Researcher: The chemical problem here is a mixed surface. The site offers greasy side chains such as Met1, Val27, Ile81, Leu82 and Phe95, but threads polar residues and acids among them, so a binder has to satisfy both. The target is a predicted iron-molybdenum cluster-binding protein of the NifX family from Bacillota, possibly one domain of it. The binder is a nanobody, and both chains are numbered sequentially as shown.
Target: MKVAIAVDEGSVAQHFGKCQEYAIFDVLEGRIANLKYVANPGHKPGFLPPYLKGLNVDCIIAGGMGQKALTLFAENNITPILGVSGQVNQVIDDFVQGKIESGVSLCTHPDGQHDGCDGHC
Starting binder: QVQLQESGGGLVQAGGSLRLSCAVSGSLLNLLNVGWYRQAPGKQREFVASIYRTGSLAYRDSVKGRFTISRDNAKNTVYLQMNSLKPEDTAVYYCNAQLLRYRGGVRLADYWGQGTQVTVSS

The two are predicted to dock like this:
């Protein structure tokens, strides 16, 4: 599985398309591989979801995105994980260990989901 | 194990309405992206509408304004209200759920229902 995180100054970007770069990595059996940073190629209407599909991205992590972008990601079979914030390295580590909210319901955790996962955007 | 059960399909005349339901078990709705896809005979499966875990929505352009996706977290059910139906909407409609994490690892899992037939007569 190939994952992209929208990144601004080392943190998850609030808007997937207004970021400086994407952190792109593979997830293999609970480990990351091939982490690289790819500059945002520039923001044109409708460009980014097909662009990320061309990079074989399966999943996009960001704070948020608009309805048109969500439609295009759905049409390109890219799963968005929204409501994510924080330092990219911490988010990658939490994601690999399964601490990000969208998968947490099947794990036993203390109460208190991370607020950045629940739609402040 | 996430399981999806669609219902609410049937035969309806053009201009009519149907409400599809997708009952979800094995996960809470607010932890899932849930969507509707459709497939007509001889065509590729196509996106119809989705509701994301944050409550954000997306629609295929051809159904925007006619179809409404919603969820009821208390019933763990997602709905597709289909109004002003056209013969072109005839298809098998599938519920899809996306769960990114499952026990002990990171995994993108897609779950599909069995489908429900919608037939719109002219």
């Amino acid at each position: 599985m190939k994952v992209a995180i929208a990144v601004d100054e080392g943190s998850v970007a609030q808007h997937f398309g207004k970021c400086q770069e994407y952190a792109i990595f593979d997830v293999l059996e609970g480990r990351i591989a091939n982490l690289k940073y790819v500059a945002n190629p520039g923001h044109k209407p409708g460009f980014l979801p097909p662009y990320l599909k061309g990079l074989n991205v399966d999943c996009i992590i960001a704070g948020g995105m608009g309805q048109k972008a969500l439609t295009l990601f759905a049409e390109n079979n890219i799963t968005p994980i929204l409501g994510v914030s924080g330092q990219v390295n911490q988010v990658i580590d939490d994601f690999v260990q399964g601490k990000i909210e969208s998968g947490v319901s099947l794990c036993t955790h203390p109460d208190g989901q991370h607020d950045g996962c629940d739609g402040h955007c | 194990q996430v399981q999806l059960q669609e219902s609410g399909g049937g035969l309806v005349q053009a201009g009519g309405s149907l409400r599809l339901s997708c009952a979800v078990s094995g996960s809470l709705l607010n932890l899932l992206n849930v969507g509707w896809y459709r497939q007509a005979p001889g065509k590729q499966r196509e996106f119809v509408a989705s509701i994301y875990r944050t409550g954000s929505l997306a629609y295929r352009d051809s159904v925007k304004g006619r179809f409404t996706i919603s969820r009821d977290n208390a019933k763990n059910t997602v709905y597709l209200q289909m109004n002003s139906l056209k013969p072109e909407d005839t298809a098998v409609y599938y519920c899809n759920a996306q769960l990114l994490r499952y026990r002990g690892g990171v995994r993108l899992a897609d779950y599909w229902g069995q489908g429900t037939q919608v037939t719109v007569s002219s």

Modeller: Everything we discuss, structures and binding outcomes alike, is estimated by computer from predicted interfaces; none of it has been measured. In the starting model, the binder's third loop (CDR3) covers Thr79, Ile81 and Phe95, while its second (CDR2) lies along Leu70, Pro80 and Leu82.

Researcher: Start with R53K and T54I in CDR2, plus L99I and L108M in CDR3. Is this mutant likely to be stickier toward the target?

Modeller: No, its predicted binding is about unchanged, so the starting design stays the incumbent. Arg53 forms a salt bridge with the target's Glu101 and packs against Ser102; Lys53 only grazes both. Ile54 still rests on Leu82 and Met108 on Thr79, as Thr and Leu do, and residue 99 has no steady contact either way. The binder's Asn33 loses its hydrogen bond to the backbone of Pro80, while Tyr102 and Val106 gain packing on Gln97 and Met1. Those gains and losses may roughly cancel.

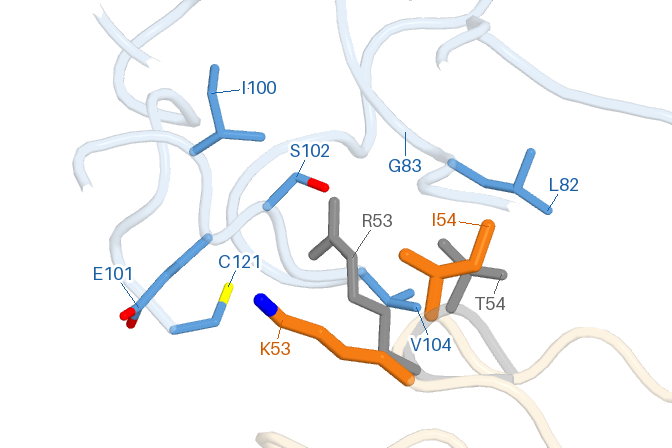
Close-up of R53K and T54I, with the old side chains gray, the new ones orange and the target's residues, including Leu82, Glu101 and Ser102, blue. These views use one predicted model apiece and draw its polar contacts as dashes; only those that persist from model to model count as bonds in the text.

Researcher: What consequence does pairing R53N with L57I, both in CDR2, have for binding?

Modeller: Binding is predicted to become stronger, and this mutant becomes the incumbent. Asn53 gives up the salt bridge to Glu101 but keeps its packing on Ser102. Residue 57 bonds to Gln67 through its own backbone, and Ile preserves that. The pose shifts, and Tyr52 now also packs on Leu82. A small, neutral, polar side chain may simply suit Ser102 better, though the two replacements aren't separated.

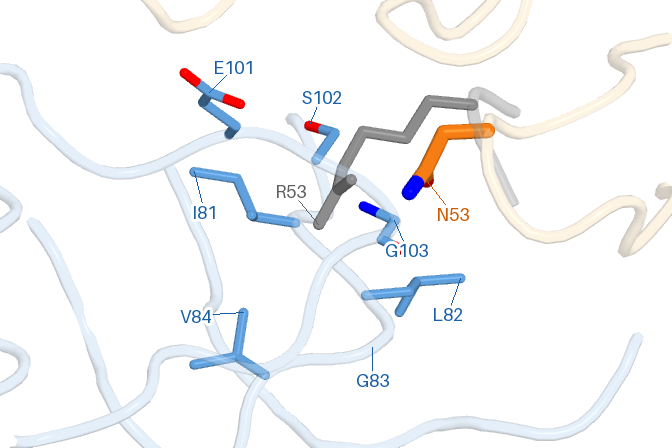
Close-up of R53N, with target residues including Leu82, Glu101, Ser102 and Gly103.

Researcher: Next, T54N in CDR2 with Q98N in CDR3. Would that be preferred over the incumbent?

Modeller: No, the incumbent is predicted to bind better. Asn54 still packs on Leu82, as Thr54 does. Gln98 both packs on the target's Thr79 and hydrogen-bonds to it; Asn98 keeps only the packing. Elsewhere, Tyr52 loses Leu82 and Val106 loses Val27. Asn is shorter than Gln, which may be why the hydrogen bond disappears.

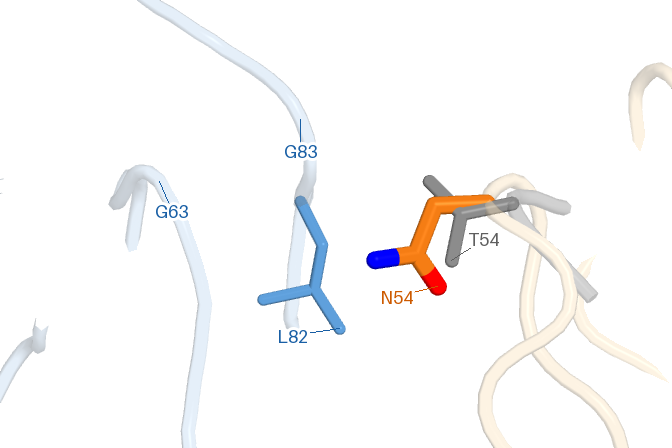
Close-up of T54N near target residues Gly63, Leu82 and Gly83, with the old binder laid onto the new pose.

Researcher: Now four together: L31F in the first loop (CDR1), A58G in CDR2, and L100S and R101G in CDR3. What happens to binding?

Modeller: It probably deteriorates badly, and the incumbent stays. The model finds no reliable placement for this mutant, so there are no new contacts to read. In the incumbent, Leu31 merely skims Ser102, Ala58 packs on Leu70 and Thr71, Leu100 packs on Ile81 and Phe95, and the binder's Arg101 pairs with the target's Glu101. Swapping a greasy Leu for polar Ser against Ile81 and Phe95 is a plausible culprit, but four changes share the blame.

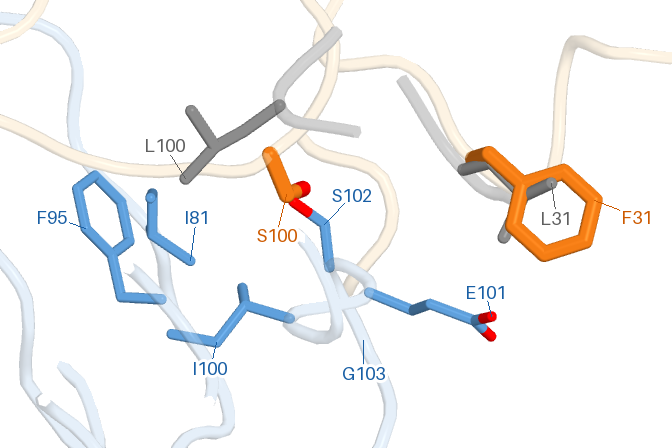
Close-up of L100S and L31F, the variant laid onto the earlier design's pose, with target residues including Ile81, Phe95, Glu101 and Ser102.

Researcher: Take Q98N again, this time with D110S, also in CDR3. Is this mutant going to bind the target worse?

Modeller: Yes, worse by prediction, so the incumbent holds. Asn98 again packs on Thr79 without the hydrogen bond that Gln98 makes. Residue 110 has no steady target contact as Asp or as Ser, although the pose does shift. The shorter side chain at 98 is the likelier cause, since it accompanies a weaker prediction with two different partners.

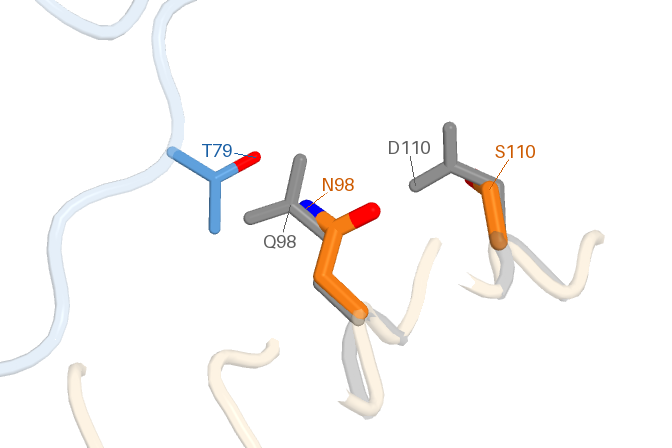
Close-up of Q98N and D110S near the target's Thr79, with the old binder laid onto the new pose.

Researcher: Tell me if L31T in CDR1 with V106P in CDR3 compromises binding.

Modeller: It doesn't; the prediction is that it strengthens it, and this mutant becomes the incumbent. Thr31 grazes Glu101 and Ser102, where Leu31 touches only Ser102. Pro106 packs on Met1, Val27, Phe95 and Val96, just as Val106 does. Contacts this similar don't explain the gain, nor do they say which replacement matters.

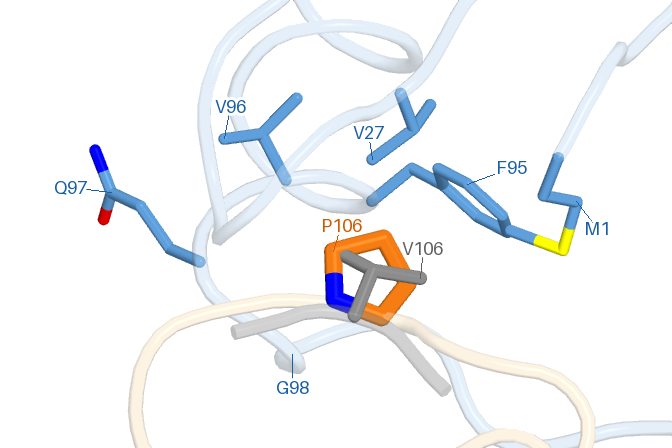
Close-up of V106P, with target residues including Met1, Val27, Phe95 and Val96.

Researcher: Is T54V in CDR2 with Q98D in CDR3 likely to make the binder stickier?

Modeller: No, likely far less sticky, and the incumbent remains. No dependable pose emerges. What is at stake is Thr54's packing on Leu82 and Gln98's packing and hydrogen bond with Thr79. Asp98 puts a negative charge where a neutral amide works, which may hurt, but T54V could contribute.

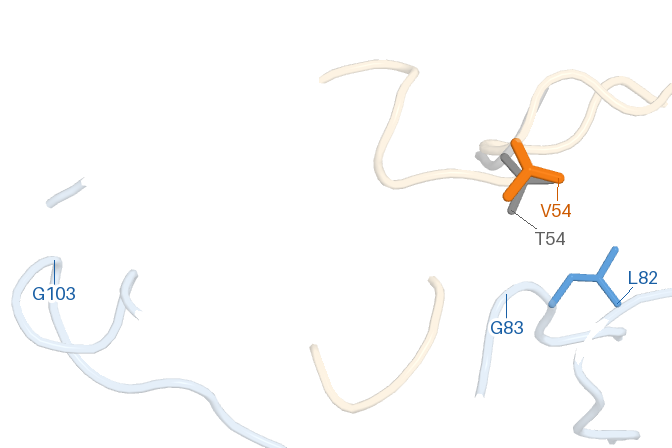
Close-up of T54V, with target residues Leu82, Gly83 and Gly103.

Researcher: Suppose T31L, N53R and P106V restore the starting residues, and A109E is added in CDR3. What is the consequence?

Modeller: Binding is predicted to become weaker, so the incumbent stays. Its Asn53 hydrogen-bonds to Ser102 and to the backbone of Gly103, and packs on both; Arg53 only brushes Glu101 and Ser102. Val106 covers the same four residues as Pro106, and residue 109 touches nothing steadily. Asn33 loses the Pro80 backbone, Thr54 loses Leu82 and Gln98 loses Thr79, against one new hydrogen bond from Tyr102 to the backbone of Ile100. Losing Asn53's polar contacts may matter most, though the set can't prove it.

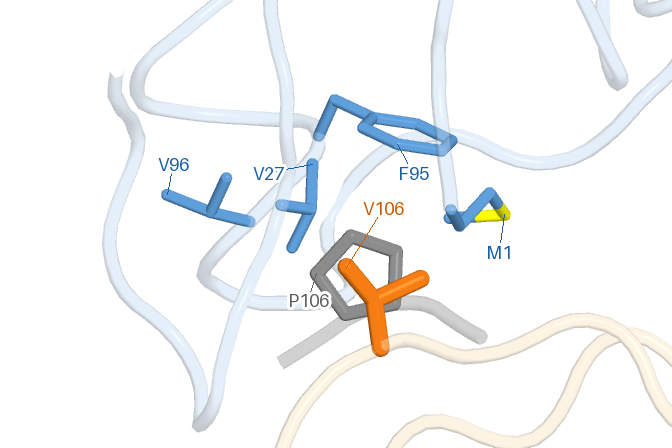
Close-up of P106V, with target residues Met1, Val27, Phe95 and Val96.

Researcher: Would N33H in CDR1 with L108D in CDR3 be preferred over the incumbent?

Modeller: No, the incumbent is predicted to bind far better. This mutant has no trustworthy pose. Asn33 normally hydrogen-bonds to the backbone of Pro80, and Leu108 packs on Met1, Asp58 and Thr79. Asp108 would bring a negative charge toward the target's own Asp58 and greasy Met1, a likely source of trouble, but N33H is untested alone.

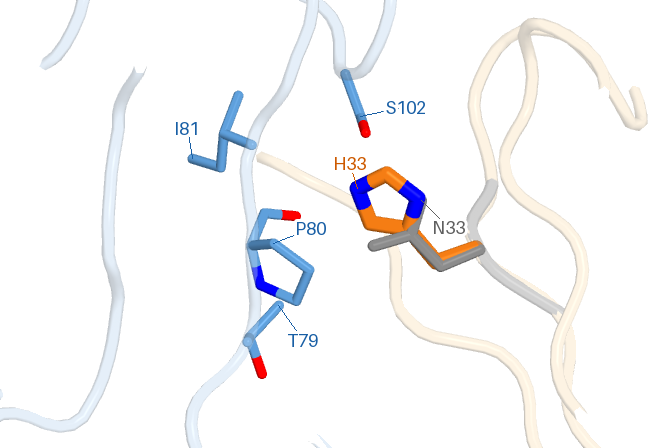
Close-up of N33H, the variant laid onto the earlier design's pose, with target residues Thr79, Pro80, Ile81 and Ser102.

Researcher: What happens when the binder carries N53Y and A58H, both in CDR2?

Modeller: Binding probably deteriorates sharply, and the incumbent stays. Again the model can't settle on a pose. Asn53 sits against Ser102 and Gly103 with its hydrogen bonds, while Ala58 packs on Leu70 and Thr71. Both replacements put a large ring where a small side chain fits, so crowding is a reasonable inference for the pair.

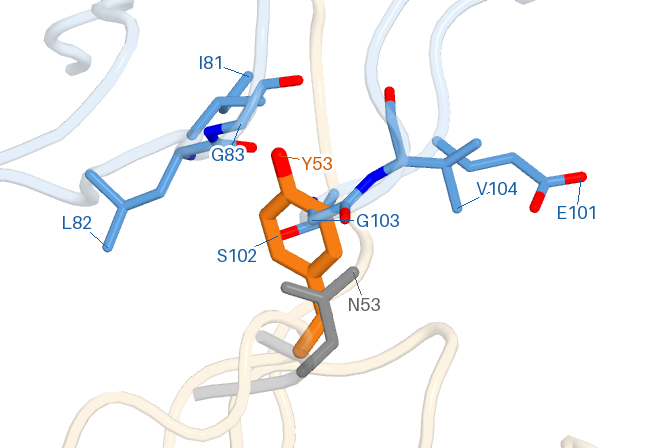
Close-up of N53Y, the variant laid onto the earlier design's pose, with target residues including Leu82, Glu101, Ser102 and Gly103.

Researcher: Y52R in CDR2 comes with G104D in CDR3. Is this one going to bind worse?

Modeller: Yes, much worse by prediction, so the incumbent is kept. No convincing pose appears. Tyr52 packs on Leu70 and Pro80, and Gly104 skims Glu29 and Gly30. The new charges look ill placed: Arg replaces an aromatic ring over greasy residues, and Asp arrives near like-charged Glu29. Their shares can't be divided.

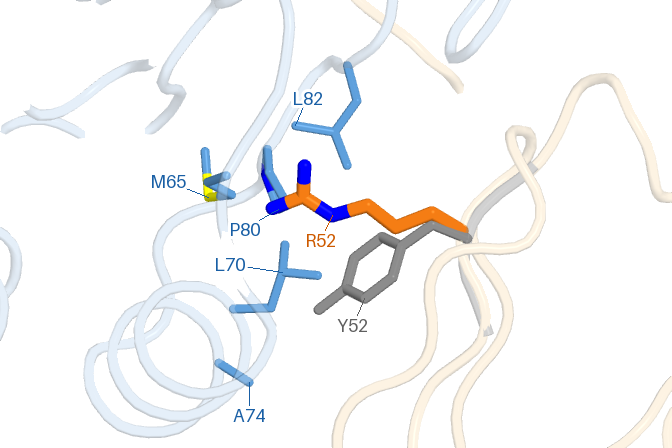
Close-up of Y52R, the variant laid onto the earlier design's pose, with target residues including Leu70, Pro80 and Leu82.

Researcher: Tell me if G105S with P106L, neighbours in CDR3, compromises binding.

Modeller: Yes, binding is predicted to be compromised, and the incumbent stays. Leu106 keeps Val27 and Phe95 but loses Met1 and Val96. Ser105 brushes Gly98 instead of Gly30 and Val96. The pose shifts, costing Asn53 its packing on Gly103 and Leu108 its packing on Asp58. The added bulk may push the loop out of place.

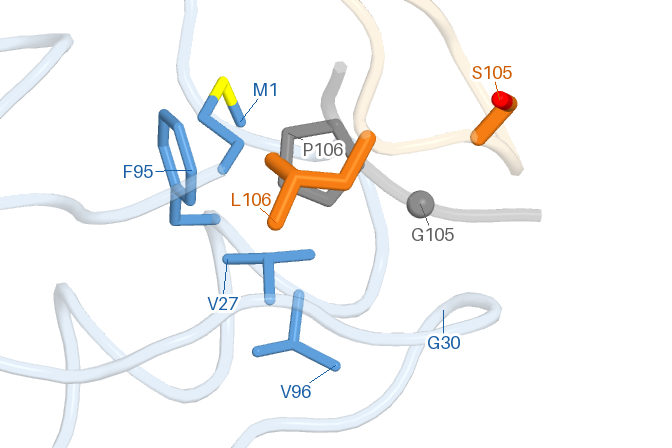
Close-up of P106L and G105S, with target residues including Met1, Val27, Phe95 and Val96.

Researcher: Is N53W with T54A, side by side in CDR2, likely to be stickier?

Modeller: No, likely less sticky, so the incumbent holds. Trp53 packs on Ser102 but has neither of Asn53's hydrogen bonds. Ala54 leaves Leu82 for Gly103 and Val104. Asn33 also loses the Pro80 backbone, and Gln98 its packing on Thr79. A big, mostly nonpolar ring seems a poor substitute for a small polar group here.

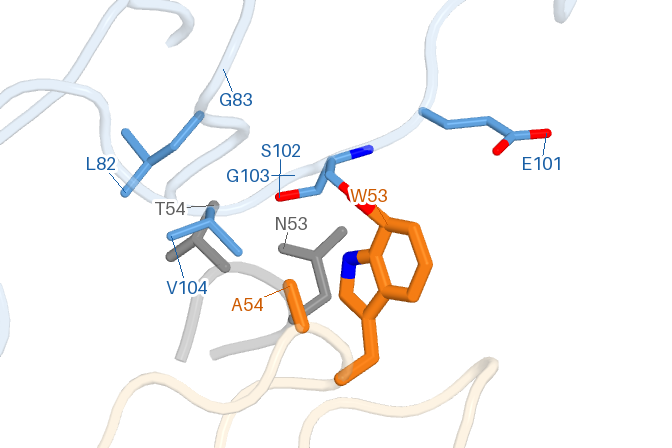
Close-up of N53W and T54A, with target residues including Leu82, Ser102, Gly103 and Val104.

Researcher: What consequence does I57L in CDR2 have when combined with R103K, P106G and R107K in CDR3?

Modeller: Binding is predicted to become far stronger, and this mutant becomes the incumbent. Gly106 gives up Pro106's packing on Met1, Val27, Phe95 and Val96, but forms a backbone-to-backbone hydrogen bond with Met1. After a pose shift, the binder's Arg101 packs on Gly98 and hydrogen-bonds to its backbone, and Tyr102 packs on Met1. Asn53 loses Gly103 and Leu108 loses Asp58. Residues 57 and 107 graze the target as before, and 103 stays clear of it. Glycine's small size may let the loop settle closer, but the four replacements arrive together.

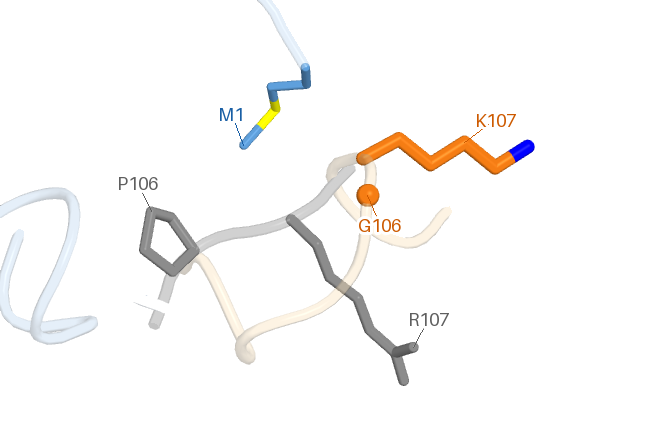
Close-up of P106G and R107K near the target's Met1, with the old binder laid onto the new pose.

Researcher: Would Q98D with L100F, both in CDR3, be preferred over the incumbent?

Modeller: No, the incumbent is predicted to bind far better. Asp98 still packs on Thr79 but lacks Gln98's hydrogen bond. Phe100 keeps Ile81 and adds Ser102, yet Arg101 loses its hydrogen bond to the backbone of Gly98. The negative charge at 98 is again a suspect, with L100F not cleared.

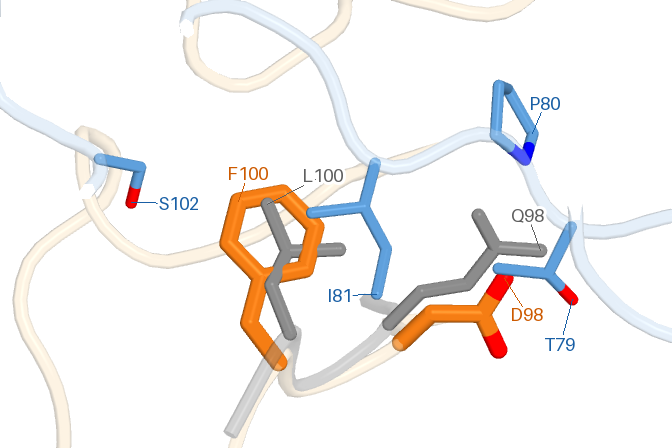
Close-up of L100F and Q98D, with target residues Thr79, Pro80, Ile81 and Ser102.

Researcher: Which design stands as the overall best, and how does it differ from the start?

Modeller: It is the mutant that brought in Gly106, predicted to bind far better than the start. It differs by L31T, R53N, R103K, V106G and R107K; residue 57 is Leu again.
Best design: QVQLQESGGGLVQAGGSLRLSCAVSGSLLNTLNVGWYRQAPGKQREFVASIYNTGSLAYRDSVKGRFTISRDNAKNTVYLQMNSLKPEDTAVYYCNAQLLRYKGGGKLADYWGQGTQVTVSS

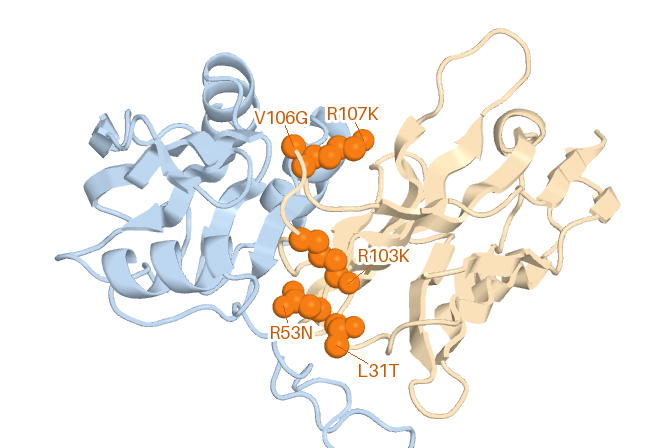
The whole final complex, with the target pale blue, the binder pale orange and the side chains that differ from the start shown as orange spheres.

Researcher: So what does this target want from a binder?

Modeller: The predictions favor a neutral, hydrogen-bonding Gln at 98 to meet Thr79; Asn and Asp both do worse there, each with two different partners. At 53 they favor a small polar Asn, which reaches the Leu82 backbone in the best model, over Arg, Lys or a bulky ring. At 106 they lean toward compact residues, with Gly in the best design and Leu in a weaker one, while Tyr102 covers Met1, Val27, Phe95 and Val96.

Keeping Tyr52 over Leu70, Pro80 and Leu82, small Ala58 on Leu70 and Thr71, and greasy residues at 100 and 108 also looks prudent, as does keeping Asn33 for the Pro80 backbone and Arg101 for Gly98. Those lessons are softer, because every test there came with other changes. Thr54 is similar: Ile seems tolerated, while Asn, Val and Ala appear only in weaker combinations. Above all, the predictions advise against new acids facing this site and against bulk where the fit is tight.